Stepwise mutation of a nanobody against a DUF4406 domain-containing protein from Eubacteriales

Target sequence: MTNTKNKLVYICHEFGGKQENADKVAELIKKLIKVYSNICFLSPHHATGFFYHDVKYDKGMEYCLTLLDMCDEMWVFGSKSMSKGCLIEKEYCRKYKIPIVEKG

Starting nanobody, numbered sequentially along the chain: EVQLVESGGGLVQPGGSLRLSCTASGMIGFIYEMGWYRQAPGNQRELAATIYVFDTTEYADSVKGRFTISRDKNTVYLQMNSLKPEDTAVYYCHLESFDGDDDTRDYWGQGTQVTVSS

Backbone model:
Amino acid sequence: MTNTKNKLVYICHEFGGKQENADKVAELIKKLIKVYSNICFLSPHHATGFFYHDVKYDKGMEYCLTLLDMCDEMWVFGSKSMSKGCLIEKEYCRKYKIPIVEKG
Amino acid sequence: EVQLVESGGGLVQPGGSLRLSCTASGMIGFIYEMGWYRQAPGNQRELAATIYVFDTTEYADSVKGRFTISRDKNTVYLQMNSLKPEDTAVYYCHLESFDGDDDTRDYWGQGTQVTVSS
Repeated sequence: MTNTKNKLVYICHEFGGKQENADKVAELIKKLIKVYSNICFLSPHHATGFFYHDVKYDKGMEYCLTLLDMCDEMWVFGSKSMSKGCLIEKEYCRKYKIPIVEKG
Repeated sequence: EVQLVESGGGLVQPGGSLRLSCTASGMIGFIYEMGWYRQAPGNQRELAATIYVFDTTEYADSVKGRFTISRDKNTVYLQMNSLKPEDTAVYYCHLESFDGDDDTRDYWGQGTQVTVSS
């Protein structure tokens, strides 16, 4: 018996409204789907990030947290620094018991 | 401009209680944490208590069990019970906010004196 329901995983990665960070996440996900066939990865950079400069920061974060709230867990990528958006997302996960997986 | 308005300090006997409040106004950004630092004469400013954006709290070991921090929107409160002479200090409201992934802002109140003495 196979389980066909995918786990929905939120990608926590620095962004700052920069296309290079969205590109990094796109390439990351392309690699991840080769390894994890039962996971649907959600990129906030590509879902709401393309209008980062068109809304106030707090509104943009509100959208990201709305997406995160629907996910089964959050995977964090980044070896030495943590963006402010990721800090907020981590605090959200702690409050609402969304598992955080540190991937480095 | 962001302004932090503090109130609630004063003189109290050992074992007494005080409640501090701090209200932030202006173009604050996304509030990440609000809290209270204290500074006794001749000492460095130290954390007393802080509350993060989704209500996680942090306390200095010296005040755990006696101080309680809480937040309602842009106002933070510090309930200080069982006060000791060692708690005598100027208490400063602190707010850290983000207005971009690389744009951290720190704001400090003017400070309110708490004096615990017989």

All structures and binding effects described here are predicted by computation, and none is measured.

Step 1. The binder receives two mutations, tyrosine 52 to leucine (CDR2) and glycine 100 to aspartate (CDR3). The old residues only graze the target, at Glu91 and at Tyr52, Tyr57 and Lys84 respectively. The variant ranks higher and becomes the parent, the running best on which later steps build. Both new residues remain marginal, but binder Tyr32 gains packing on target Ile88, and Asp101 on target Tyr57, suggesting an indirect benefit.

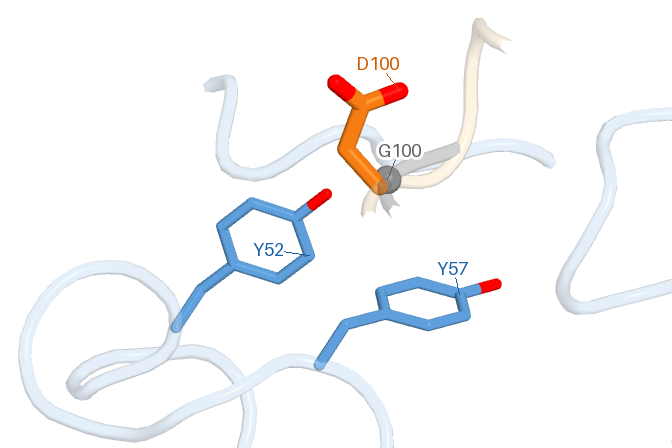
Glycine 100 to aspartate near target Tyr52 and Tyr57, with the old residue gray, the new orange and the target blue. These views use one predicted model apiece and draw its polar contacts as dashes; the text follows the consensus of the predictions, so the two can differ.

Step 2. This step combines glycine 29 to phenylalanine (CDR1), phenylalanine 54 to leucine (CDR2) and aspartate 100 to asparagine. Gly29 and Asp100 are peripheral, whereas Phe54 lies against target Leu65, Ile88, Glu91, Tyr92 and Lys95. The result ranks far lower and is discarded. No reliable pose emerges; removing the ring from this largely hydrophobic patch may contribute.

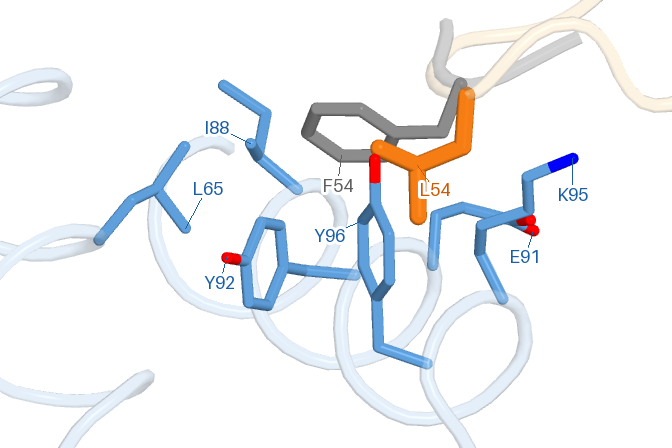
Phenylalanine 54 to leucine, superposed on the parent's pose, with target Leu65, Ile88, Glu91, Tyr92 and Lys95.

Step 3. Phenylalanine 54 goes to valine and phenylalanine 98 (CDR3) to lysine. Phe54 occupies the patch just described, and Phe98 rests on target Tyr57, Lys84 and Ile88. A far poorer predicted binder results, so the parent stays. The complex cannot be placed confidently, plausibly because both rings are lost and a positive charge is introduced near target Lys84.

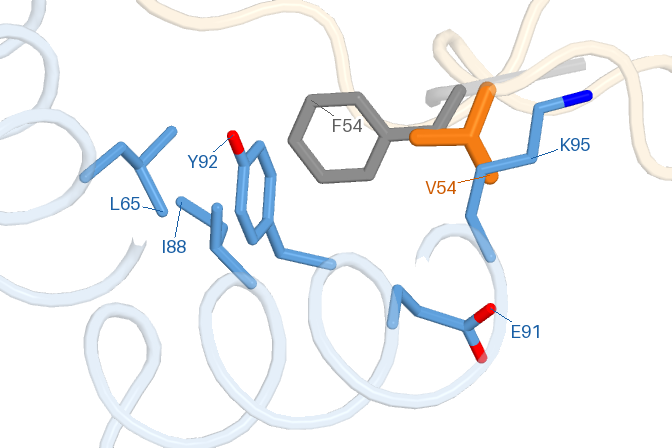
Phenylalanine 54 to valine, superposed on the parent's pose, with target Leu65, Ile88, Glu91, Tyr92 and Lys95.

Step 4. The mutations are glycine 29 to arginine and leucine 52 to serine, at positions that brush target Asp58 and Glu91. This pair ranks far worse and is dropped. Its pose is uncertain, and the parent's faint contacts here do not explain the loss.

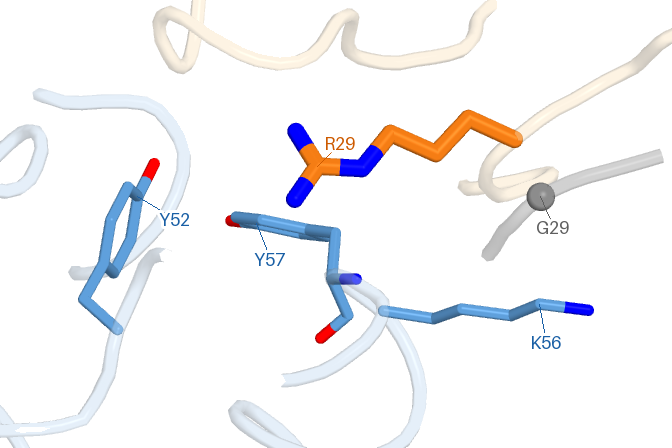
Glycine 29 to arginine, with target Tyr52, Lys56 and Tyr57.

Step 5. Glycine 29, at the fringe of target Asp58, is changed to serine. The variant ranks better and is kept. Ser29 is equally peripheral, but in CDR2 Leu52 now packs against target Glu91, Thr56 hydrogen-bonds to it, and Asp55 forms a salt bridge with target Lys95. Binder Asp101 and Thr104 lose their packing on target Tyr57 and hydrogen bond to Lys84, respectively. Serine may help by restricting the flexibility of CDR1.

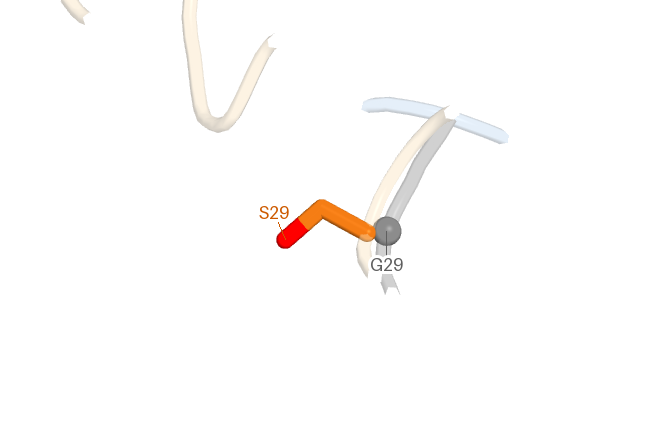
Glycine 29 to serine, with no target residue near enough to draw.

Step 6. Threonine 56 becomes serine and aspartate 99 (CDR3) becomes valine. Thr56 hydrogen-bonds to target Glu91, and Asp99 skims target Tyr57. Together they give a better predicted binder, the new parent. Ser56 preserves the hydrogen bond, Val99 stays marginal, and binder Phe54 loses its packing on target Ile88. These contacts leave the gain unexplained.

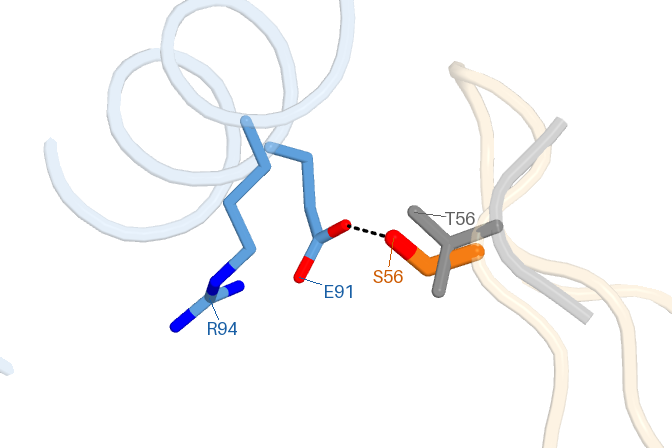
Threonine 56 to serine, with target Glu91 and Arg94.

Step 7. Serine 56 goes to asparagine, phenylalanine 98 to leucine and aspartate 101 (CDR3) to tyrosine. Ser56 bonds to target Glu91, and Phe98 covers target Tyr57, Lys84, Leu87 and Ile88. Asp101 hydrogen-bonds to target Tyr52, Tyr57 and the backbone of Gly16, Lys84 and Gly85. The variant ranks far lower and is set aside. No dependable pose is found; among other possible causes, tyrosine is unlikely to replace a compact carboxylate against backbone NH groups.

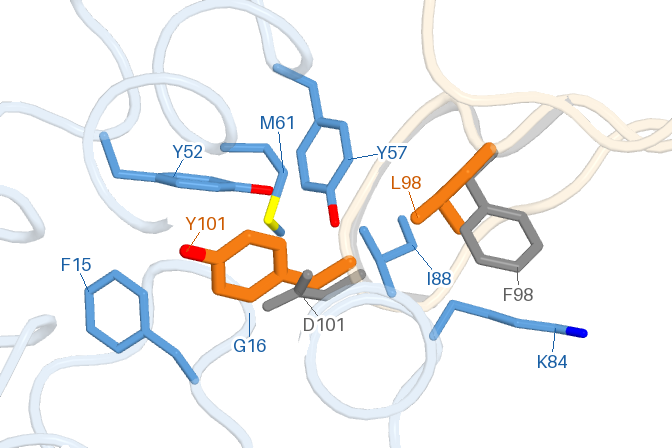
Aspartate 101 to tyrosine and phenylalanine 98 to leucine, with target Gly16, Tyr52, Tyr57, Lys84 and Ile88.

Step 8. The mutations are serine 29 to asparagine, phenylalanine 30 (CDR1) to glycine and phenylalanine 98 to tryptophan. Ser29 is peripheral, Phe30 sits on target Tyr57, Asp58, Met61 and Ile88, and Phe98 covers the adjoining surface. The combination ranks far worse and is not retained. Asn29 has no stable contact, Gly30 scarcely reaches target Asp58, and Trp98 loses target Tyr57. Binder Ile31 takes over much of Phe30's patch while Tyr32 loses its packing, suggesting that CDR1 shifts.

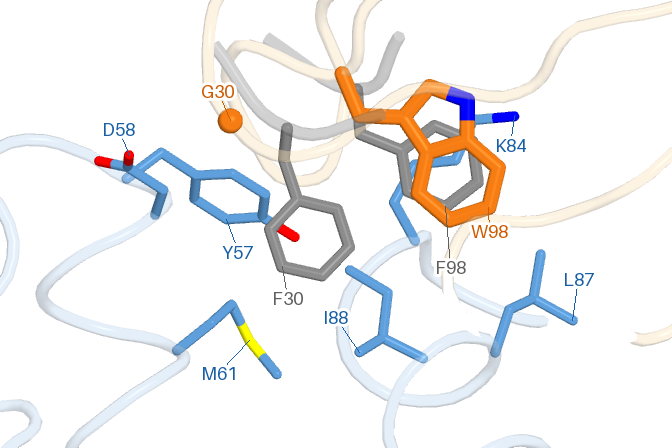
Phenylalanine 98 to tryptophan and phenylalanine 30 to glycine, with target Tyr57, Asp58, Met61, Lys84, Leu87 and Ile88.

Step 9. Phenylalanine 30 and phenylalanine 98, which share target Tyr57 and Ile88, each go to leucine. This is a far poorer predicted binder, and the parent stands. Leu30 engages only target Asp58, and Leu98 loses target Leu87. Despite a new salt bridge from binder Glu96 to target Lys84, the leucines apparently cover this surface less well than the rings.

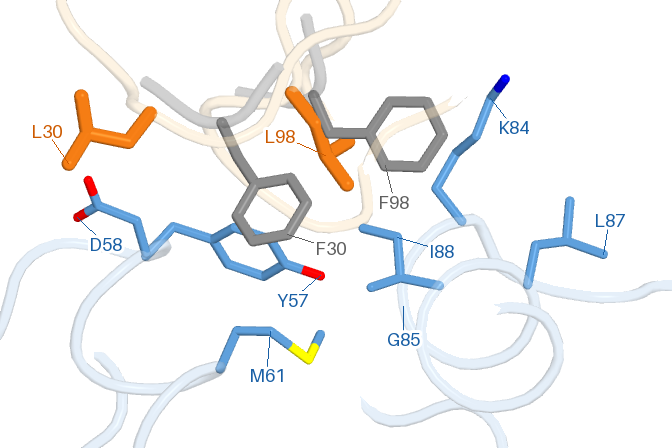
Phenylalanines 98 and 30 to leucine, with target Tyr57, Asp58, Met61, Lys84, Leu87 and Ile88.

Step 10. Aspartate 100 changes to leucine and aspartate 101 to glutamate. Asp100 touches the target only lightly, while Asp101 holds the hydrogen-bond network described in step 7. The variant ranks far lower and is abandoned. Its placement is unreliable. Glutamate keeps the charge but may be too long for the network, although Leu100 could also be responsible.

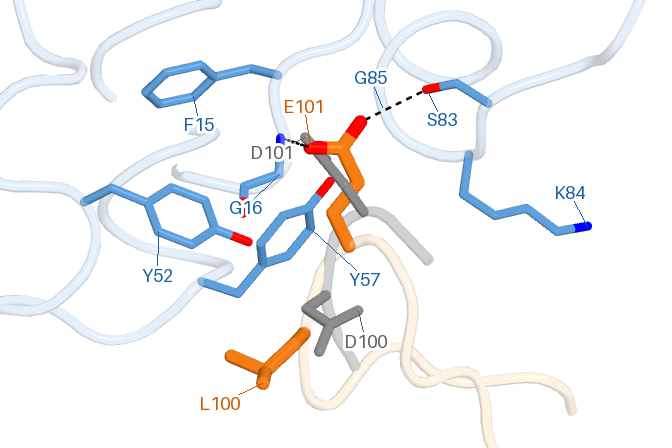
Aspartate 101 to glutamate and aspartate 100 to leucine, with target Phe15, Gly16, Tyr52, Tyr57, Lys84 and Gly85.

Step 11. Phenylalanine 30 goes to tyrosine, with serine 97 to aspartate and threonine 104 to serine in CDR3. Phe30 lies on target Tyr57, Asp58, Met61 and Ile88, Ser97 has no persistent contact, and Thr104 leans on target Lys84. The design ranks higher and becomes the parent. Tyr30 keeps the same partners, Asp97 remains free, and Ser104 only grazes target Lys84. Binder Asp101 adds packing on target Tyr52 and a hydrogen bond to the Phe15 backbone, so CDR3 may be better seated, though no single mutation can be credited.

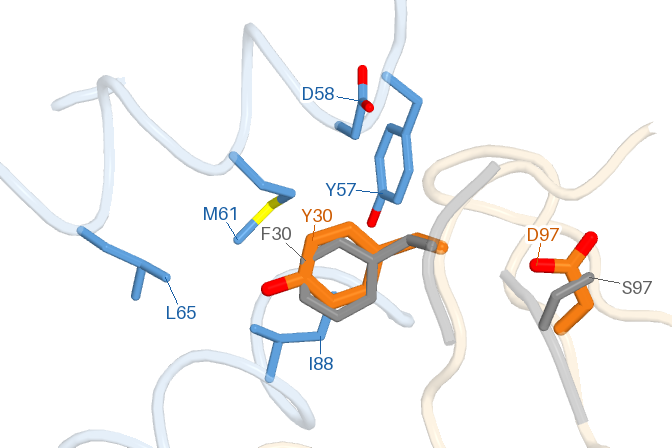
Phenylalanine 30 to tyrosine and serine 97 to aspartate, with target Tyr57, Asp58, Met61, Leu65 and Ile88.

Step 12. The mutations are tyrosine 32 to phenylalanine (CDR1) and aspartate 103 to lysine (CDR3). Tyr32 packs against target Leu87, Ile88 and Glu91, and Asp103 brushes target Lys84. The ranking is essentially unchanged, and the parent is retained. Both new residues keep these contacts, suggesting that neither the hydroxyl at 32 nor the negative charge at 103 is essential.

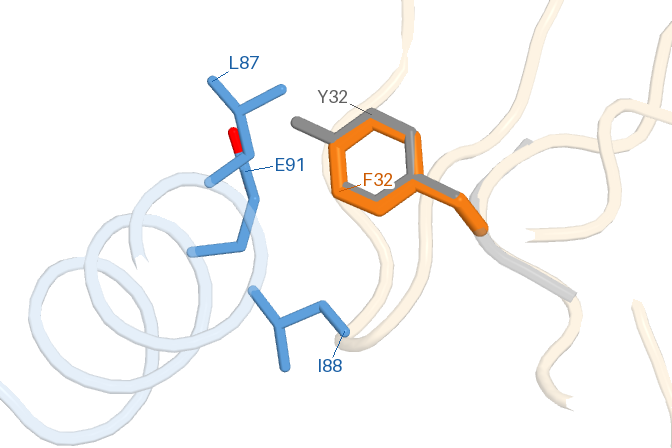
Tyrosine 32 to phenylalanine, with target Leu87, Ile88 and Glu91.

Step 13. Tyrosine 30 returns to phenylalanine and aspartate 100 goes to serine. Tyr30 occupies the target's Tyr57 and Met61 patch, and Asp100 is peripheral. The pair ranks far worse and is discarded. Ser100 stays marginal, while Phe30 moves to target Asp58 and Glu62. Because Phe30 fills the patch in earlier parents, the displacement probably depends on the accompanying sequence.

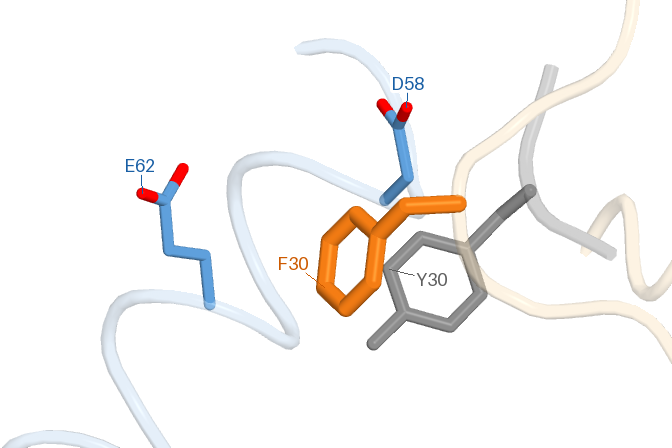
Tyrosine 30 to phenylalanine, with the parent superposed on the new pose, near target Asp58 and Glu62.

Step 14. Leucine 52, which rests on target Glu91, goes to arginine, and phenylalanine 98, on target Lys84, Leu87 and Ile88, goes to glutamine. The outcome is a far poorer predicted binder, which is not kept. Arg52 forms a salt bridge with target Glu91, but Gln98 reaches only target Tyr57 and Lys84, and binder Tyr32 leaves target Leu87 and Glu91. Lost hydrophobic packing probably outweighs the added charge pairing.

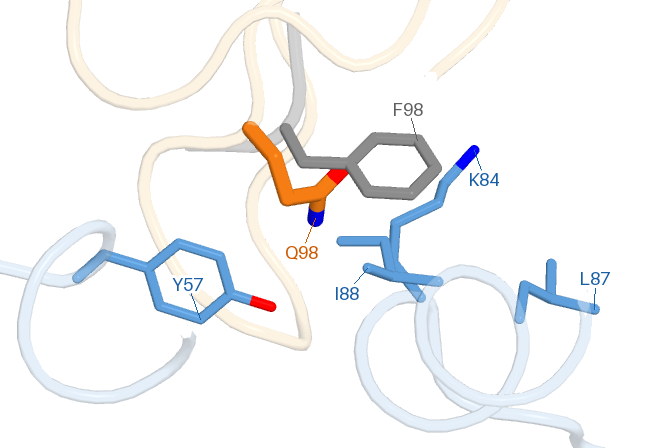
Phenylalanine 98 to glutamine, with target Tyr57, Lys84, Leu87 and Ile88.

Step 15. This step combines tyrosine 30 to histidine, leucine 52 to phenylalanine and phenylalanine 54 to leucine. Tyr30 covers the target's Met61 patch, Leu52 meets target Glu91, and Phe54 spans target Leu65, Glu91, Tyr92 and Lys95. It ranks far lower, leaving the parent in place. His30 hydrogen-bonds to target Asp58 but loses Met61 and Ile88, Phe52 hardly reaches target Glu91, and Leu54 loses target Leu65. Binder Asp55 also loses its salt bridge. New backbone hydrogen bonds from CDR2 apparently do not compensate.

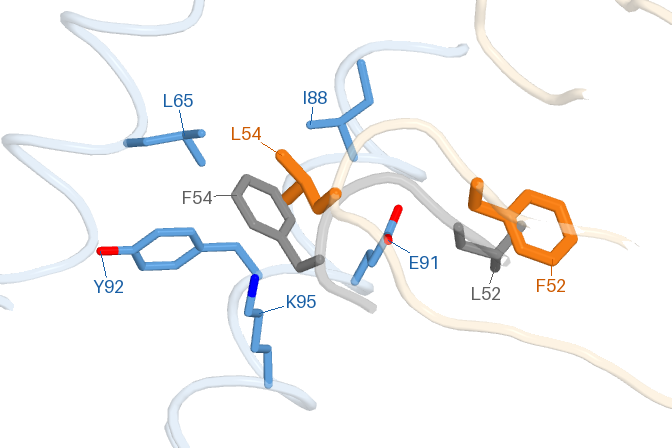
Phenylalanine 54 to leucine and leucine 52 to phenylalanine, with target Leu65, Ile88, Glu91, Tyr92 and Lys95.

Step 16. Aspartate 55, paired with target Lys95, changes to asparagine, and phenylalanine 98, on target Lys84, Leu87 and Ile88, changes to threonine. The variant ranks worse and is dropped. Neutral Asn55 cannot form the salt bridge, and Thr98 trades target Leu87 for Tyr57. Binder Asp101 loses its bonds to the target's Phe15 and Gly85 backbone, and Asp102 approaches the like-charged target Glu14. Any of these may contribute.

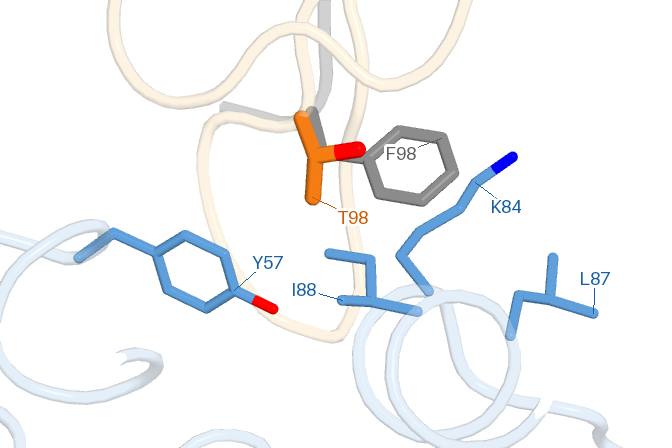
Phenylalanine 98 to threonine, with target Tyr57, Lys84, Leu87 and Ile88.

Step 17. Tyrosine 30 goes to phenylalanine and serine 56 to valine. Tyr30 lies on target Tyr57, Asp58, Met61 and Ile88, and Ser56 hydrogen-bonds to target Glu91. This design ranks far lower and is not adopted. Phe30 retains only target Asp58. Val56, lacking a hydroxyl, packs on target Lys95 instead, and binder Asp55 loses its salt bridge. With step 13, this hints that tyrosine helps hold position 30 in this parent, although the reversion is never tested alone.

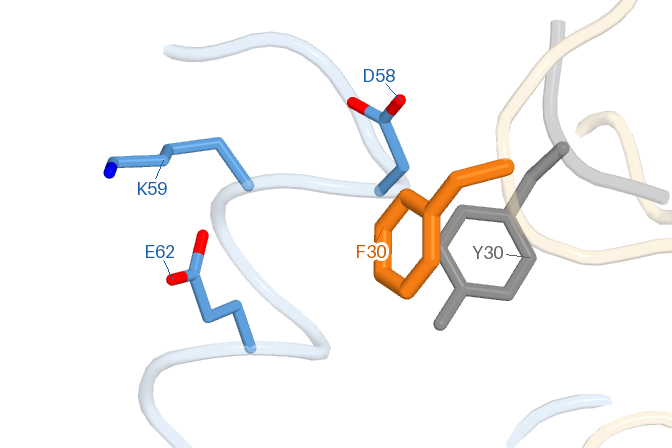
Tyrosine 30 to phenylalanine, with the parent superposed on the new pose, near target Asp58, Lys59 and Glu62.

The best design is that of step 11, which carries the mutations of steps 1, 5, 6 and 11. It ranks far higher than the starting nanobody, and its interface is predicted with confidence.

Final sequence: EVQLVESGGGLVQPGGSLRLSCTASGMISYIYEMGWYRQAPGNQRELAATILVFDSTEYADSVKGRFTISRDKNTVYLQMNSLKPEDTAVYYCHLEDFVDDDDSRDYWGQGTQVTVSS

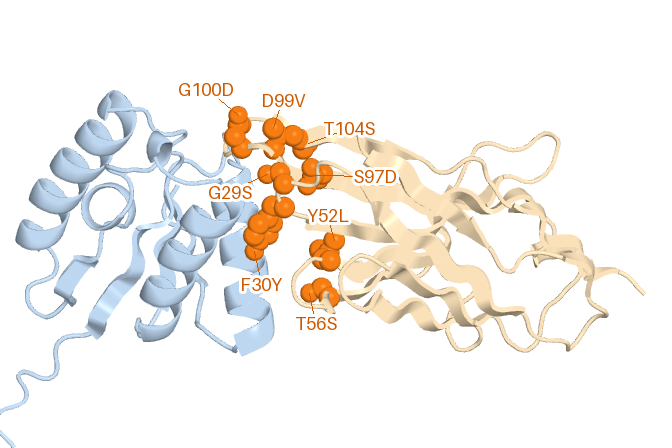
The final complex, with the target pale blue, the binder pale orange and the side chains that differ from the start as orange spheres.

Against this target, the predictions favor aromatic rings over the helical face. Binder Tyr30 covers target Tyr57, Asp58, Met61 and Ile88; tyrosine or phenylalanine at 32 covers Leu87, Ile88 and Glu91; Phe54 covers Leu65, Glu91, Tyr92 and Lys95; and Phe98 covers Lys84, Leu87 and Ile88.

Short polar side chains are favored around these rings. Binder Asp101 hydrogen-bonds to the target backbone at Phe15, Gly16 and Gly85, while Asp55 and Asp102 pair with target Lys95 and Lys18. A small hydroxyl residue at 56 bonds to target Glu91, against which binder Leu52 and Val53 pack. Serine is favored at 29, the only position tested in isolation.

The predictions argue against non-aromatic or smaller residues at 30 and 54, bulky ones at 29, replacing Phe98, Asp100 or Asp101, and trading hydrophobic packing for a salt bridge. Each of these is tested only alongside other mutations, so the individual effects remain inferences.